# Point mutations in an antibody Fv designed against a thioredoxin family protein

The target is a thioredoxin family protein from Priestia megaterium.

Target sequence: MINITVFTQNNCRNCAPVKLYLNDITPTLENVEFKYVNLDEVLPEVKESYKAKHRLMAAPTILFFRNEHEMARTSGITAIDDFLDCLEYARNAK

Starting Fv, with VH and VL each numbered sequentially: VH: EVQLVESGGGLVKPGGSLKLSCAASGFDVEDHDMSWVRQTPEKRLEWVAMIKVIADKIYYPDSVKGRFTISRDNAKNTLYLQMSSLRSEDTAMYYCARQSRINYFDYWGQGTLVTVSA VL: DIQMTQSPASQSASLGESVTITCLASQTIEEALAWYQQKPGKSPQLLIYAADKLADGVPSRFSGSGSGTKFSFKISSLQAEDFVSYYCQQSYDYPWTFGGGTKLEIK

Co-folded model of the target and the binder:
Amino acid sequence: MINITVFTQNNCRNCAPVKLYLNDITPTLENVEFKYVNLDEVLPEVKESYKAKHRLMAAPTILFFRNEHEMARTSGITAIDDFLDCLEYARNAK
Amino acid sequence: EVQLVESGGGLVKPGGSLKLSCAASGFDVEDHDMSWVRQTPEKRLEWVAMIKVIADKIYYPDSVKGRFTISRDNAKNTLYLQMSSLRSEDTAMYYCARQSRINYFDYWGQGTLVTVSA
Amino acid sequence: DIQMTQSPASQSASLGESVTITCLASQTIEEALAWYQQKPGKSPQLLIYAADKLADGVPSRFSGSGSGTKFSFKISSLQAEDFVSYYCQQSYDYPWTFGGGTKLEIK
């Protein structure tokens, strides 16, 4: 089971294309669970807690967890190109 | 303690080749994105190569693409930079750097000097 | 490519003063900016990441701020060891690019 958290924000040029891509491929993925977090839809202190905890600097940021450990991440424009490679790494890495 | 030690720098003529090594200790190079960053005589810093943990994806800026090759030997815990078709503008101190997952460089070696001169 | 314009190229100051160094990005990099210190004959050392987060062990007299395209780095109460060079680096997108550097000189 890989838990995937997708952080987005309002007025984010790369967020819409990435979400469209993820929506298209999600039905084909096995043993994954998605969580979507728009940082502008949470309380300011929650937003700052997420940014500090996960060192978020750019949107979108996609984090890949196995057993609550961050195995991989990708962000911004390259997220579409890197997503499947990040997922495969998170499944098979030590 | 994390350490990075570069070697293999020297004087080379334009059009020549040189292979740099970076011996790592205190961590496994296979578990981190690794980069080479150079500093010119004018003290400007320029990133020149990255090898990522994920799928061993490799990236170069246009200034060196096709001339430089980054690689690593996980068994020797060593990062390499093969440079070919060297030009005078490649003269620099070459640093091996460990890259964080959010793309800043948290550990740097001491550097090895490459001089490209006729 | 994202160009980073760092100013000033050099700055003189006295012990105990404060200085501010600026980096401008050619496009938004949100908060993806790092600051490095480089002592003569040494490699760069990380001071600040994510625009305003101090790296472990960095004294609190160093601070950073900014978002989008304009970033500032401040040293308060300058000490003798601070009169060295400083660089910004955007960590938003490759190619990773650096500012031109600022040499801080004792007056």
């Amino acid at each position: 089971m890989i838990n995937i958290t997708v952080f987005t924000q309002n007025n984010c040029r790369n967020c819409a294309p990435v979400k469209l891509y993820l929506n298209d491929i999600t039905p084909t993925l096995e043993n994954v669970e998605f969580k979507y977090v728009n940082l502008d839809e949470v309380l300011p202190e929650v937003k700052e807690s997420y940014k500090a905890k996960h060192r978020l600097m750019a949107a979108p940021t996609i984090l890949f967890f196995r057993n609550e450990h961050e195995m991989a991440r990708t962000s911004g424009i390259t997220a579409i190109d890197d997503f499947l490679d990040c997922l495969e790494y998170a499944r098979n890495a030590k | 303690e994390v350490q990075l030690v570069e070697s293999g720098g020297g004087l080379v003529k334009p059009g020549g080749s040189l292979k740099l090594s970076c011996a790592a200790s205190g961590f496994d190079v296979e578990d981190h994105d690794m980069s080479w960053v150079r500093q010119t005589p004018e003290k400007r810093l320029e990133w020149v190569a990255m090898i990522k943990v994920i799928a061993d994806k490799i990236y170069y800026p246009d200034s060196v693409k096709g001339r430089f090759t980054i690689s690593r030997d996980n068994a020797k815990n060593t990062l390499y930079l093969q440079m070919s078709s060297l030009r005078s503008e490649d003269t620099a101190m070459y640093y091996c750097a460990r890259q964080s997952r959010i793309n800043y460089f948290d550990y740097w070696g001491q550097g090895t000097l490459v001089t490209v001169s006729a | 490519d994202i160009q980073m314009t760092q100013s000033p190229a050099s700055q003189s100051a006295s012990l105990g003063e404060s200085v501010t160094i600026t980096c401008l990005a050619s496009q938004t990099i949100e908060e993806a900016l790092a600051w490095y210190q480089q002592k003569p004959g040494k490699s760069p050392q990380l001071l600040i990441y994510a625009a305003d987060k101090l790296a472990d062990g960095v004294p609190s007299r160093f601070s950073g701020s900014g978002s989008g395209t304009k970033f500032s780095f401040k040293i308060s109460s300058l000490q003798a060891e601070d009169f060295v060079s400083y660089y910004c680096q955007q960590s938003y997108d490759y190619p990773w690019t650096f500012g031109g550097g600022t040499k801080l000189e004792i007056k």

Nothing here has been measured: the structures and the effects of the mutations are all computed predictions.

(1) VH I54S has lower predicted affinity than the starting design, which remains the incumbent. In CDR-H2, the isoleucine lies against D85, C86 and Y89 on a target helix, whereas the serine mutant cannot be placed on the target with confidence. A small polar side chain probably leaves too much of this surface uncovered.

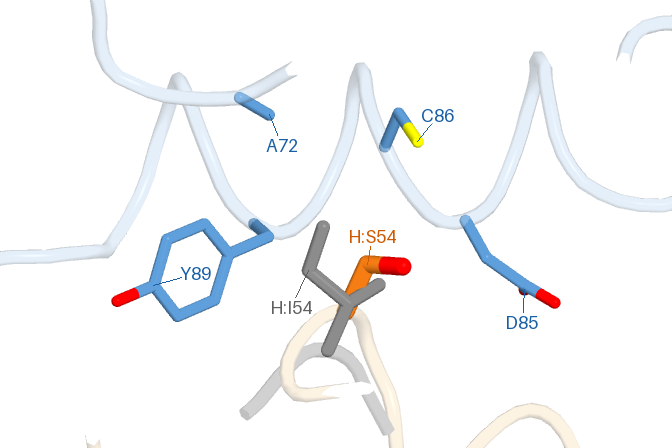
VH I54S beside target D85, C86 and Y89, with the old side chain in gray, the new one in orange and target residues in blue. Only one of the repeated predictions is pictured each time, with dashes for its possible hydrogen bonds; the text follows the consensus of the predictions, so the two can differ.

(2) VH R101D gives far higher predicted affinity and becomes the incumbent. The original CDR-H3 arginine rests against target R73, bringing positive charges together. Aspartate still touches R73 but forms salt bridges with it and with target R55. Replacing repulsion with attraction seems to outweigh both the nearby negative charge of target E70 and the loss of a backbone hydrogen bond between VL E31 and target M57.

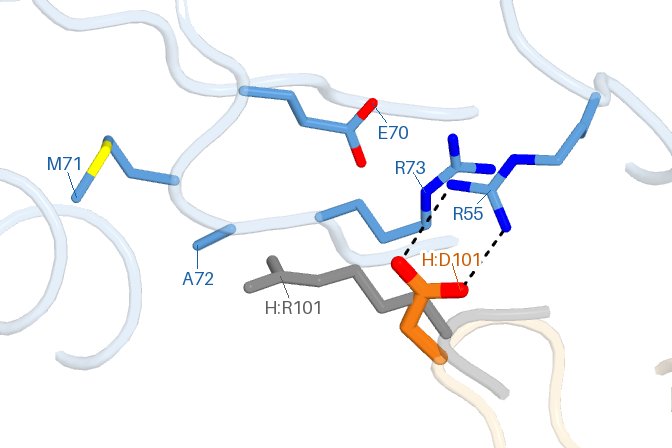
VH R101D with target R55, E70 and R73.

(3) With VH D101S, predicted affinity is lower, so the aspartate stays. Serine hydrogen bonds to target R55 but gives up the salt bridges to R55 and R73. Although it also removes the like-charge encounter with target E70, a neutral polar group appears to be an incomplete substitute for the carboxylate.

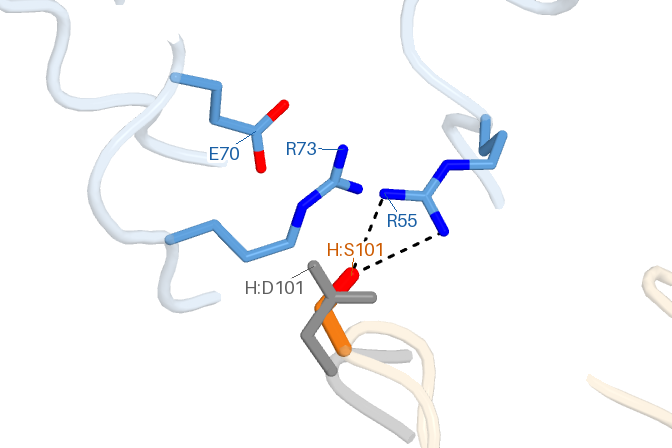
VH D101S with target R55, E70 and R73.

(4) Predicted affinity is far lower for VH I102Y than for the incumbent. This CDR-H3 isoleucine sits against R55 and M57 in a target loop. The tyrosine mutant yields no reliable binding geometry, so its contacts are unknown, but the long aromatic side chain may not fit the space that isoleucine occupies.

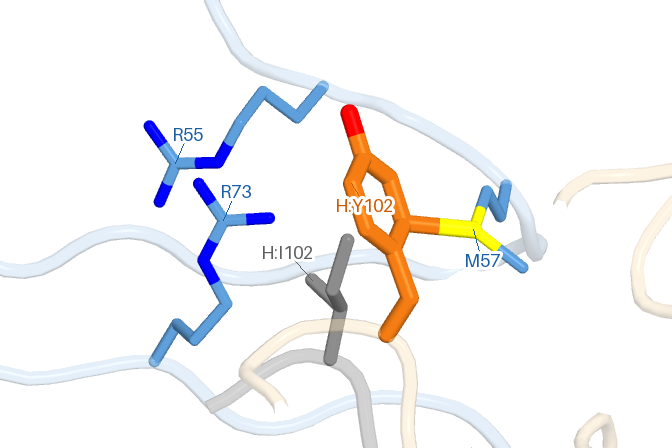
VH I102Y near target R55, M57 and R73.

(5) VH I102D also leaves predicted affinity far lower, and isoleucine is retained. Aspartate might seem a natural partner for target R55, as it is at the preceding position, yet the modelled complex is again uncertain. Together with the tyrosine result, this suggests that VH position 102 needs a compact nonpolar group against target M57 and the aliphatic part of R55.

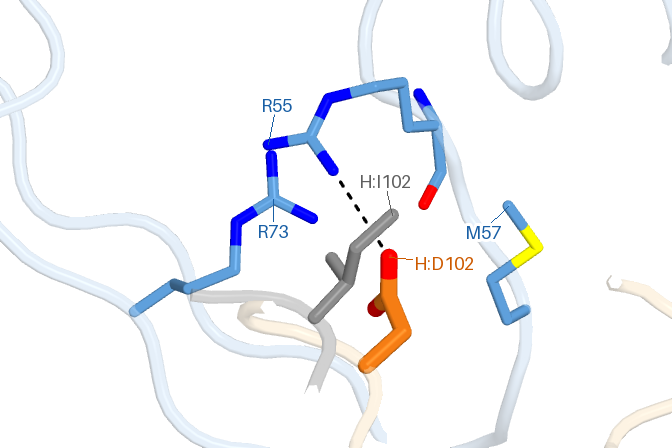
VH I102D near target R55, M57 and R73.

(6) The VL A32V mutant has higher predicted affinity and takes over as the incumbent. Both alanine and valine contact target M57 from CDR-L1. With valine, the neighbouring VL E31 also leans on M57 and regains its backbone hydrogen bond to that residue, while a hydrogen bond from VH Y59 to target D82 is lost. The added methyl groups plausibly make a snugger fit around the methionine and help seat the loop.

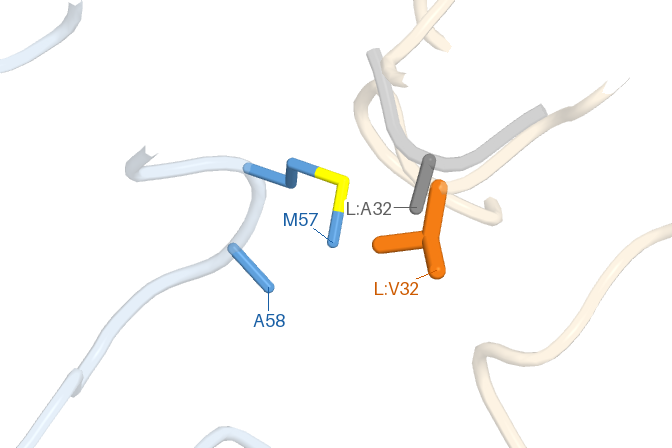
VL A32V next to target M57 and A58.

(7) VH Q99L leaves predicted affinity essentially unchanged and is not carried forward. Neither glutamine nor leucine makes a consistent contact with the target from this CDR-H3 position, which may be why exchanging a polar side chain for a nonpolar one matters so little.

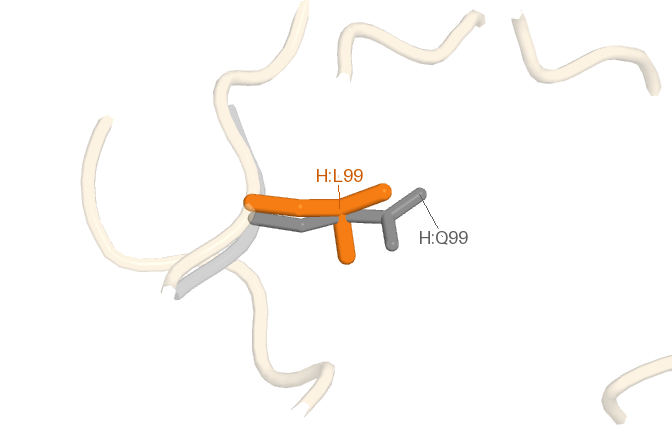
VH Q99L, with no target residue close enough to be drawn.

(8) For VH A55I, predicted affinity is lower than the incumbent's. Isoleucine touches target D85 from CDR-H2, as alanine does. Elsewhere, VH I54 loses contact with target D82, while hydrogen bonds appear from VH Y59 to target D82 and from VL Y92 to target N14. These do not compensate, perhaps because extra hydrophobic bulk beside an acidic residue is unfavorable or shifts the loop on the helix.

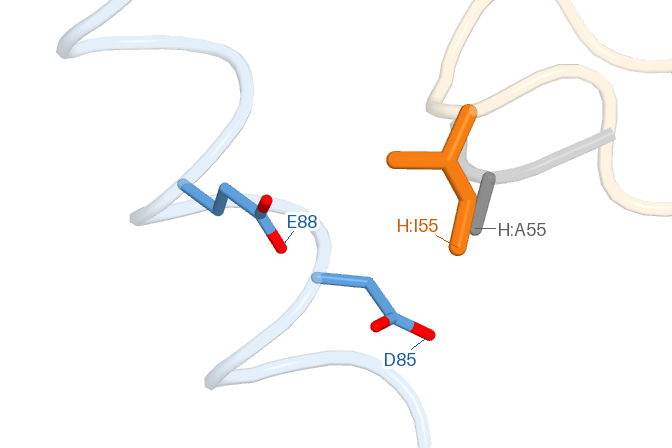
VH A55I beside target D85 and E88.

(9) VH D56G results in higher predicted affinity and joins VH R101D + VL A32V in the incumbent. Neither residue at this CDR-H2 position holds a steady contact with the target, and the only change elsewhere is that VH I54 no longer touches target D82, so the contacts do not explain the gain. Glycine may ease the loop's turn, or it may help to remove a negative charge from a loop facing an acidic helix.

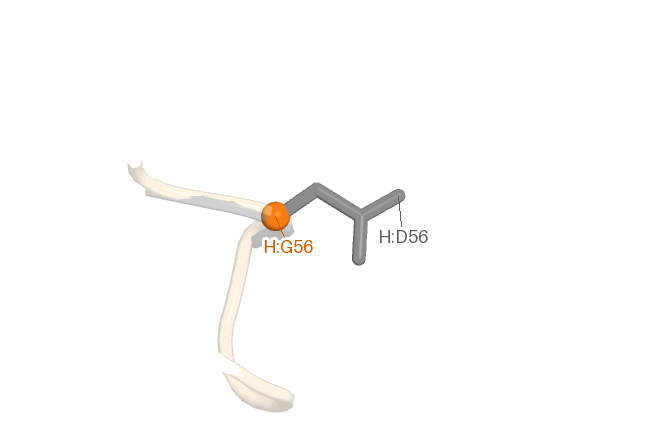
VH D56G, with no target residue near enough to be shown.

(10) Predicted affinity is far lower with VL V32L, so valine is kept. Valine lies against target M57, but the leucine mutant has no dependable modelled arrangement on the target. Since alanine, valine and leucine are all nonpolar, size and shape are the likely explanation: valine fills the available room better than alanine, while leucine reaches too far.

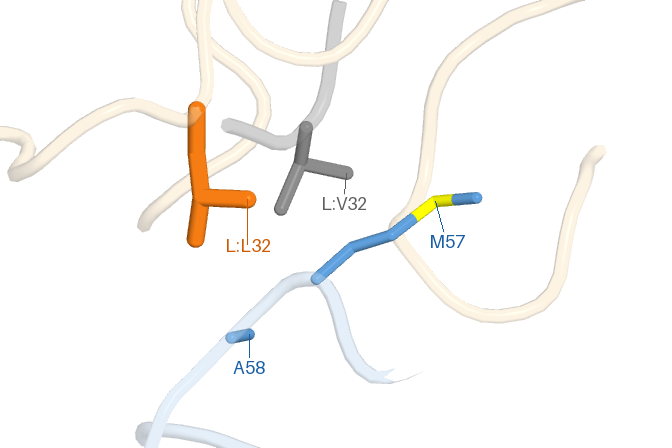
VL V32L next to target M57 and A58.

(11) VH I54W is about level with the incumbent in predicted affinity and is not adopted. Tryptophan preserves the contacts with target D85, C86 and Y89 and extends to D82. Hydrogen bonds also form from VH Y59 to target D82 and from VL Q27 to target R13, and VL Y94 meets target T78. Read alongside the serine mutant, this suggests that the position needs a substantial hydrophobic side chain, but that isoleucine already supplies enough.

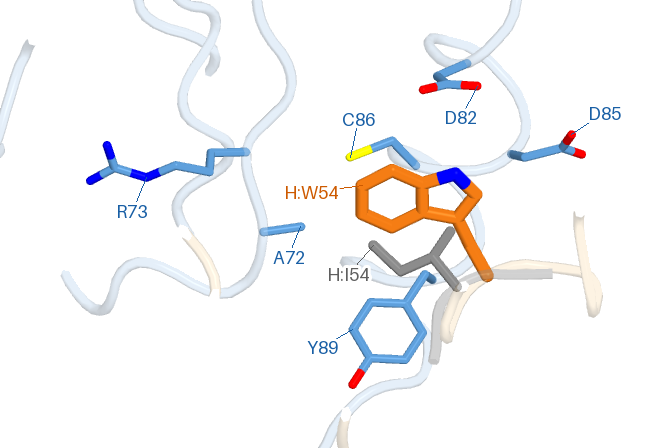
VH I54W with target D82, D85, C86 and Y89.

(12) VH Y59W makes no appreciable difference to predicted affinity, and the incumbent stands. This CDR-H2 tyrosine only grazes target D82, and tryptophan finds no lasting contact. The position appears peripheral, with little to lose or gain from a larger ring.

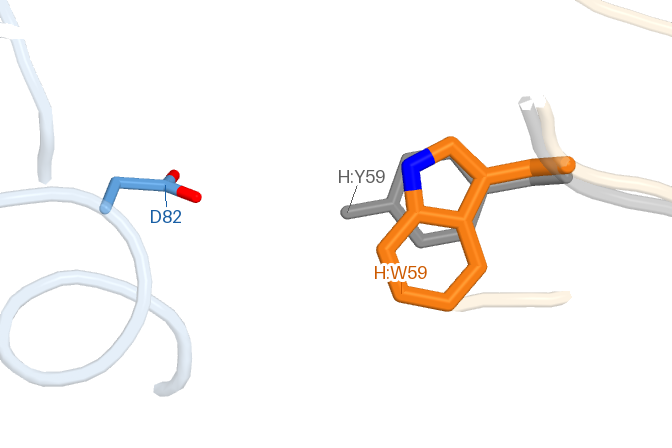
VH Y59W near target D82.

(13) The VH A55L mutant shows lower predicted affinity and is set aside. Leucine keeps alanine's contact with target D85 and reaches E88 as well. VL Y92 gains a hydrogen bond to target N14, but VH K57 loses its hydrogen bond to the backbone of target D81. Both leucine and isoleucine thus disturb a neighbouring CDR-H2 contact, suggesting that a small residue here lets the loop settle against the helix.

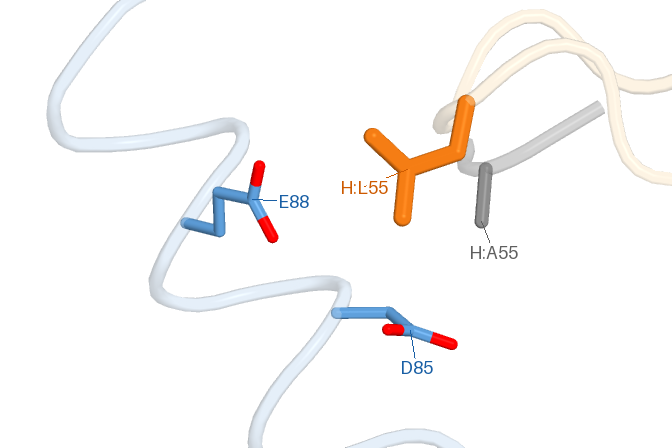
VH A55L beside target D85 and E88.

(14) With VH V53L, predicted affinity stays about the same, and valine remains. Either side chain rests against target Y89 from CDR-H2. The aromatic ring seems to accept both as nonpolar partners, in contrast to the much narrower tolerance for the same exchange at VL position 32.

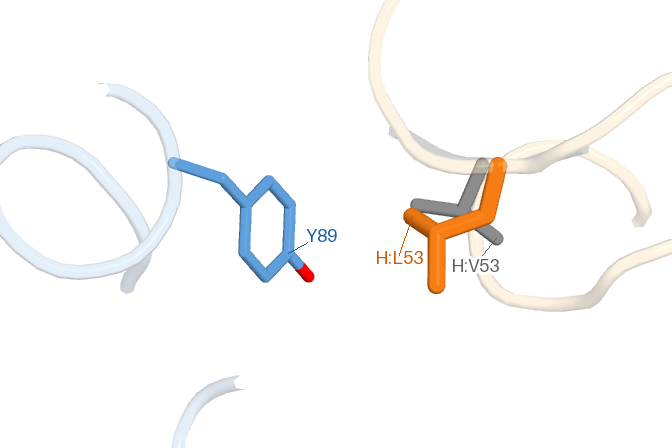
VH V53L next to target Y89.

(15) VH K57W has far lower predicted affinity than the incumbent. The CDR-H2 lysine forms salt bridges with target D82 and D85 and hydrogen bonds to the backbone of D81. Tryptophan lies against D82 and D85 and donates a hydrogen bond to D85, but it carries no charge. The acidic face of this helix apparently calls for a cation, which surface contact and a neutral hydrogen bond do not replace.

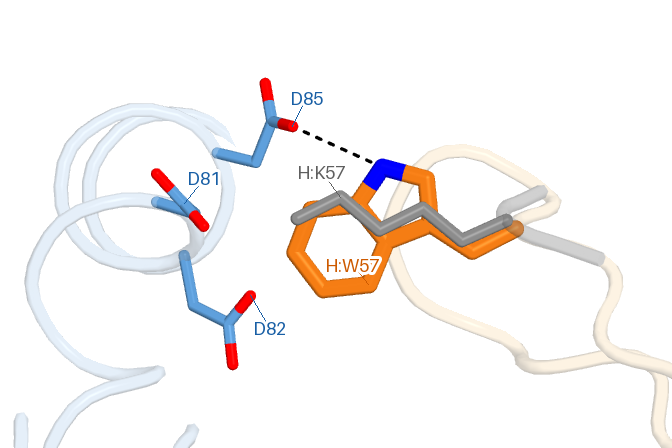
VH K57W with target D81, D82 and D85.

(16) Predicted affinity is lower for VH D101A, and aspartate is again retained. In the present incumbent, the aspartate forms a salt bridge with target R55 while lying close to E70. Alanine loses that bridge and makes only a glancing contact with target R73. As arginine, serine and alanine all fare worse than aspartate, negative charge is the likeliest source of its advantage.

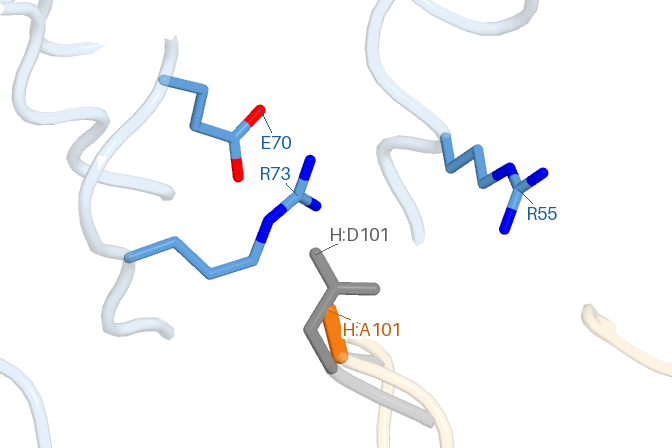
VH D101A with target R55, E70 and R73.

(17) VL E30I gives far lower predicted affinity and is not kept. The CDR-L1 glutamate lies along target A58 and hydrogen bonds to the backbone of A59. An isoleucine side chain cannot accept such a bond, and the mutant's placement on the target is uncertain. The glutamate may therefore act as a polar anchor on this target loop, although the change in side-chain shape could also contribute.

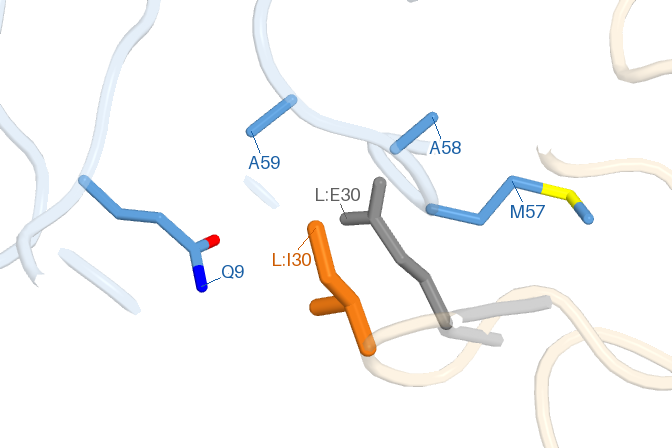
VL E30I near target Q9, M57, A58 and A59.

The best design overall is VH D56G + VH R101D + VL A32V. Its predicted affinity is far higher than that of the starting design, and its interface is modelled with confidence.

Final Fv: VH: EVQLVESGGGLVKPGGSLKLSCAASGFDVEDHDMSWVRQTPEKRLEWVAMIKVIAGKIYYPDSVKGRFTISRDNAKNTLYLQMSSLRSEDTAMYYCARQSDINYFDYWGQGTLVTVSA VL: DIQMTQSPASQSASLGESVTITCLASQTIEEVLAWYQQKPGKSPQLLIYAADKLADGVPSRFSGSGSGTKFSFKISSLQAEDFVSYYCQQSYDYPWTFGGGTKLEIK

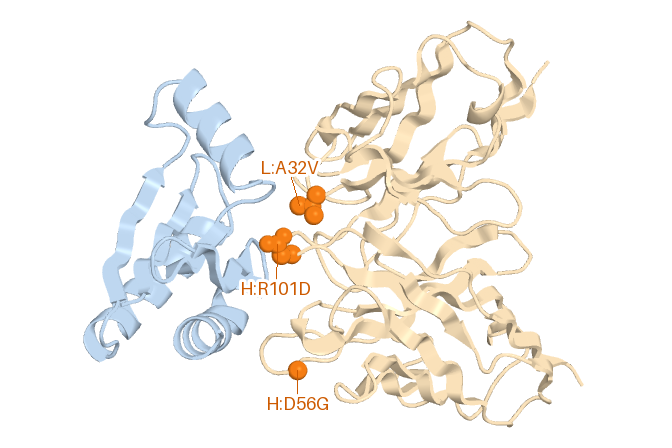
The whole final complex, with the target in pale blue, the binder in pale orange and the side chains that differ from the start as orange spheres.

The predictions favor a binder that matches the target's charge patch by patch. The basic patch at target R55 and R73 is best met by aspartate at VH 101, and the acidic helix bearing D82 and D85 by lysine at VH 57. Along that helix, towards target Y89, they favor a sizeable hydrophobic residue at VH 54 (isoleucine or tryptophan), valine or leucine at VH 53, and the small alanine at VH 55. Glycine is preferred to aspartate at VH 56, though it has no steady contact.

Around target M57, the predictions favor closely fitted, β-branched side chains, namely isoleucine at VH 102 and valine at VL 32. Beside them, VL E30 bonds to the backbone of target A59, while VL E31, which is not itself varied, pairs with target K51 and the backbone of M57. The changes to avoid are removing the charge at VH 57 or VH 101, replacing VL E30 with a hydrophobe, shrinking VH 54 to a small polar residue, enlarging VH 55, going beyond valine at VL 32, and placing an aromatic or acidic residue at VH 102. Added contact alone does not ensure higher predicted affinity; complementary charge and the appropriate size appear to count for more.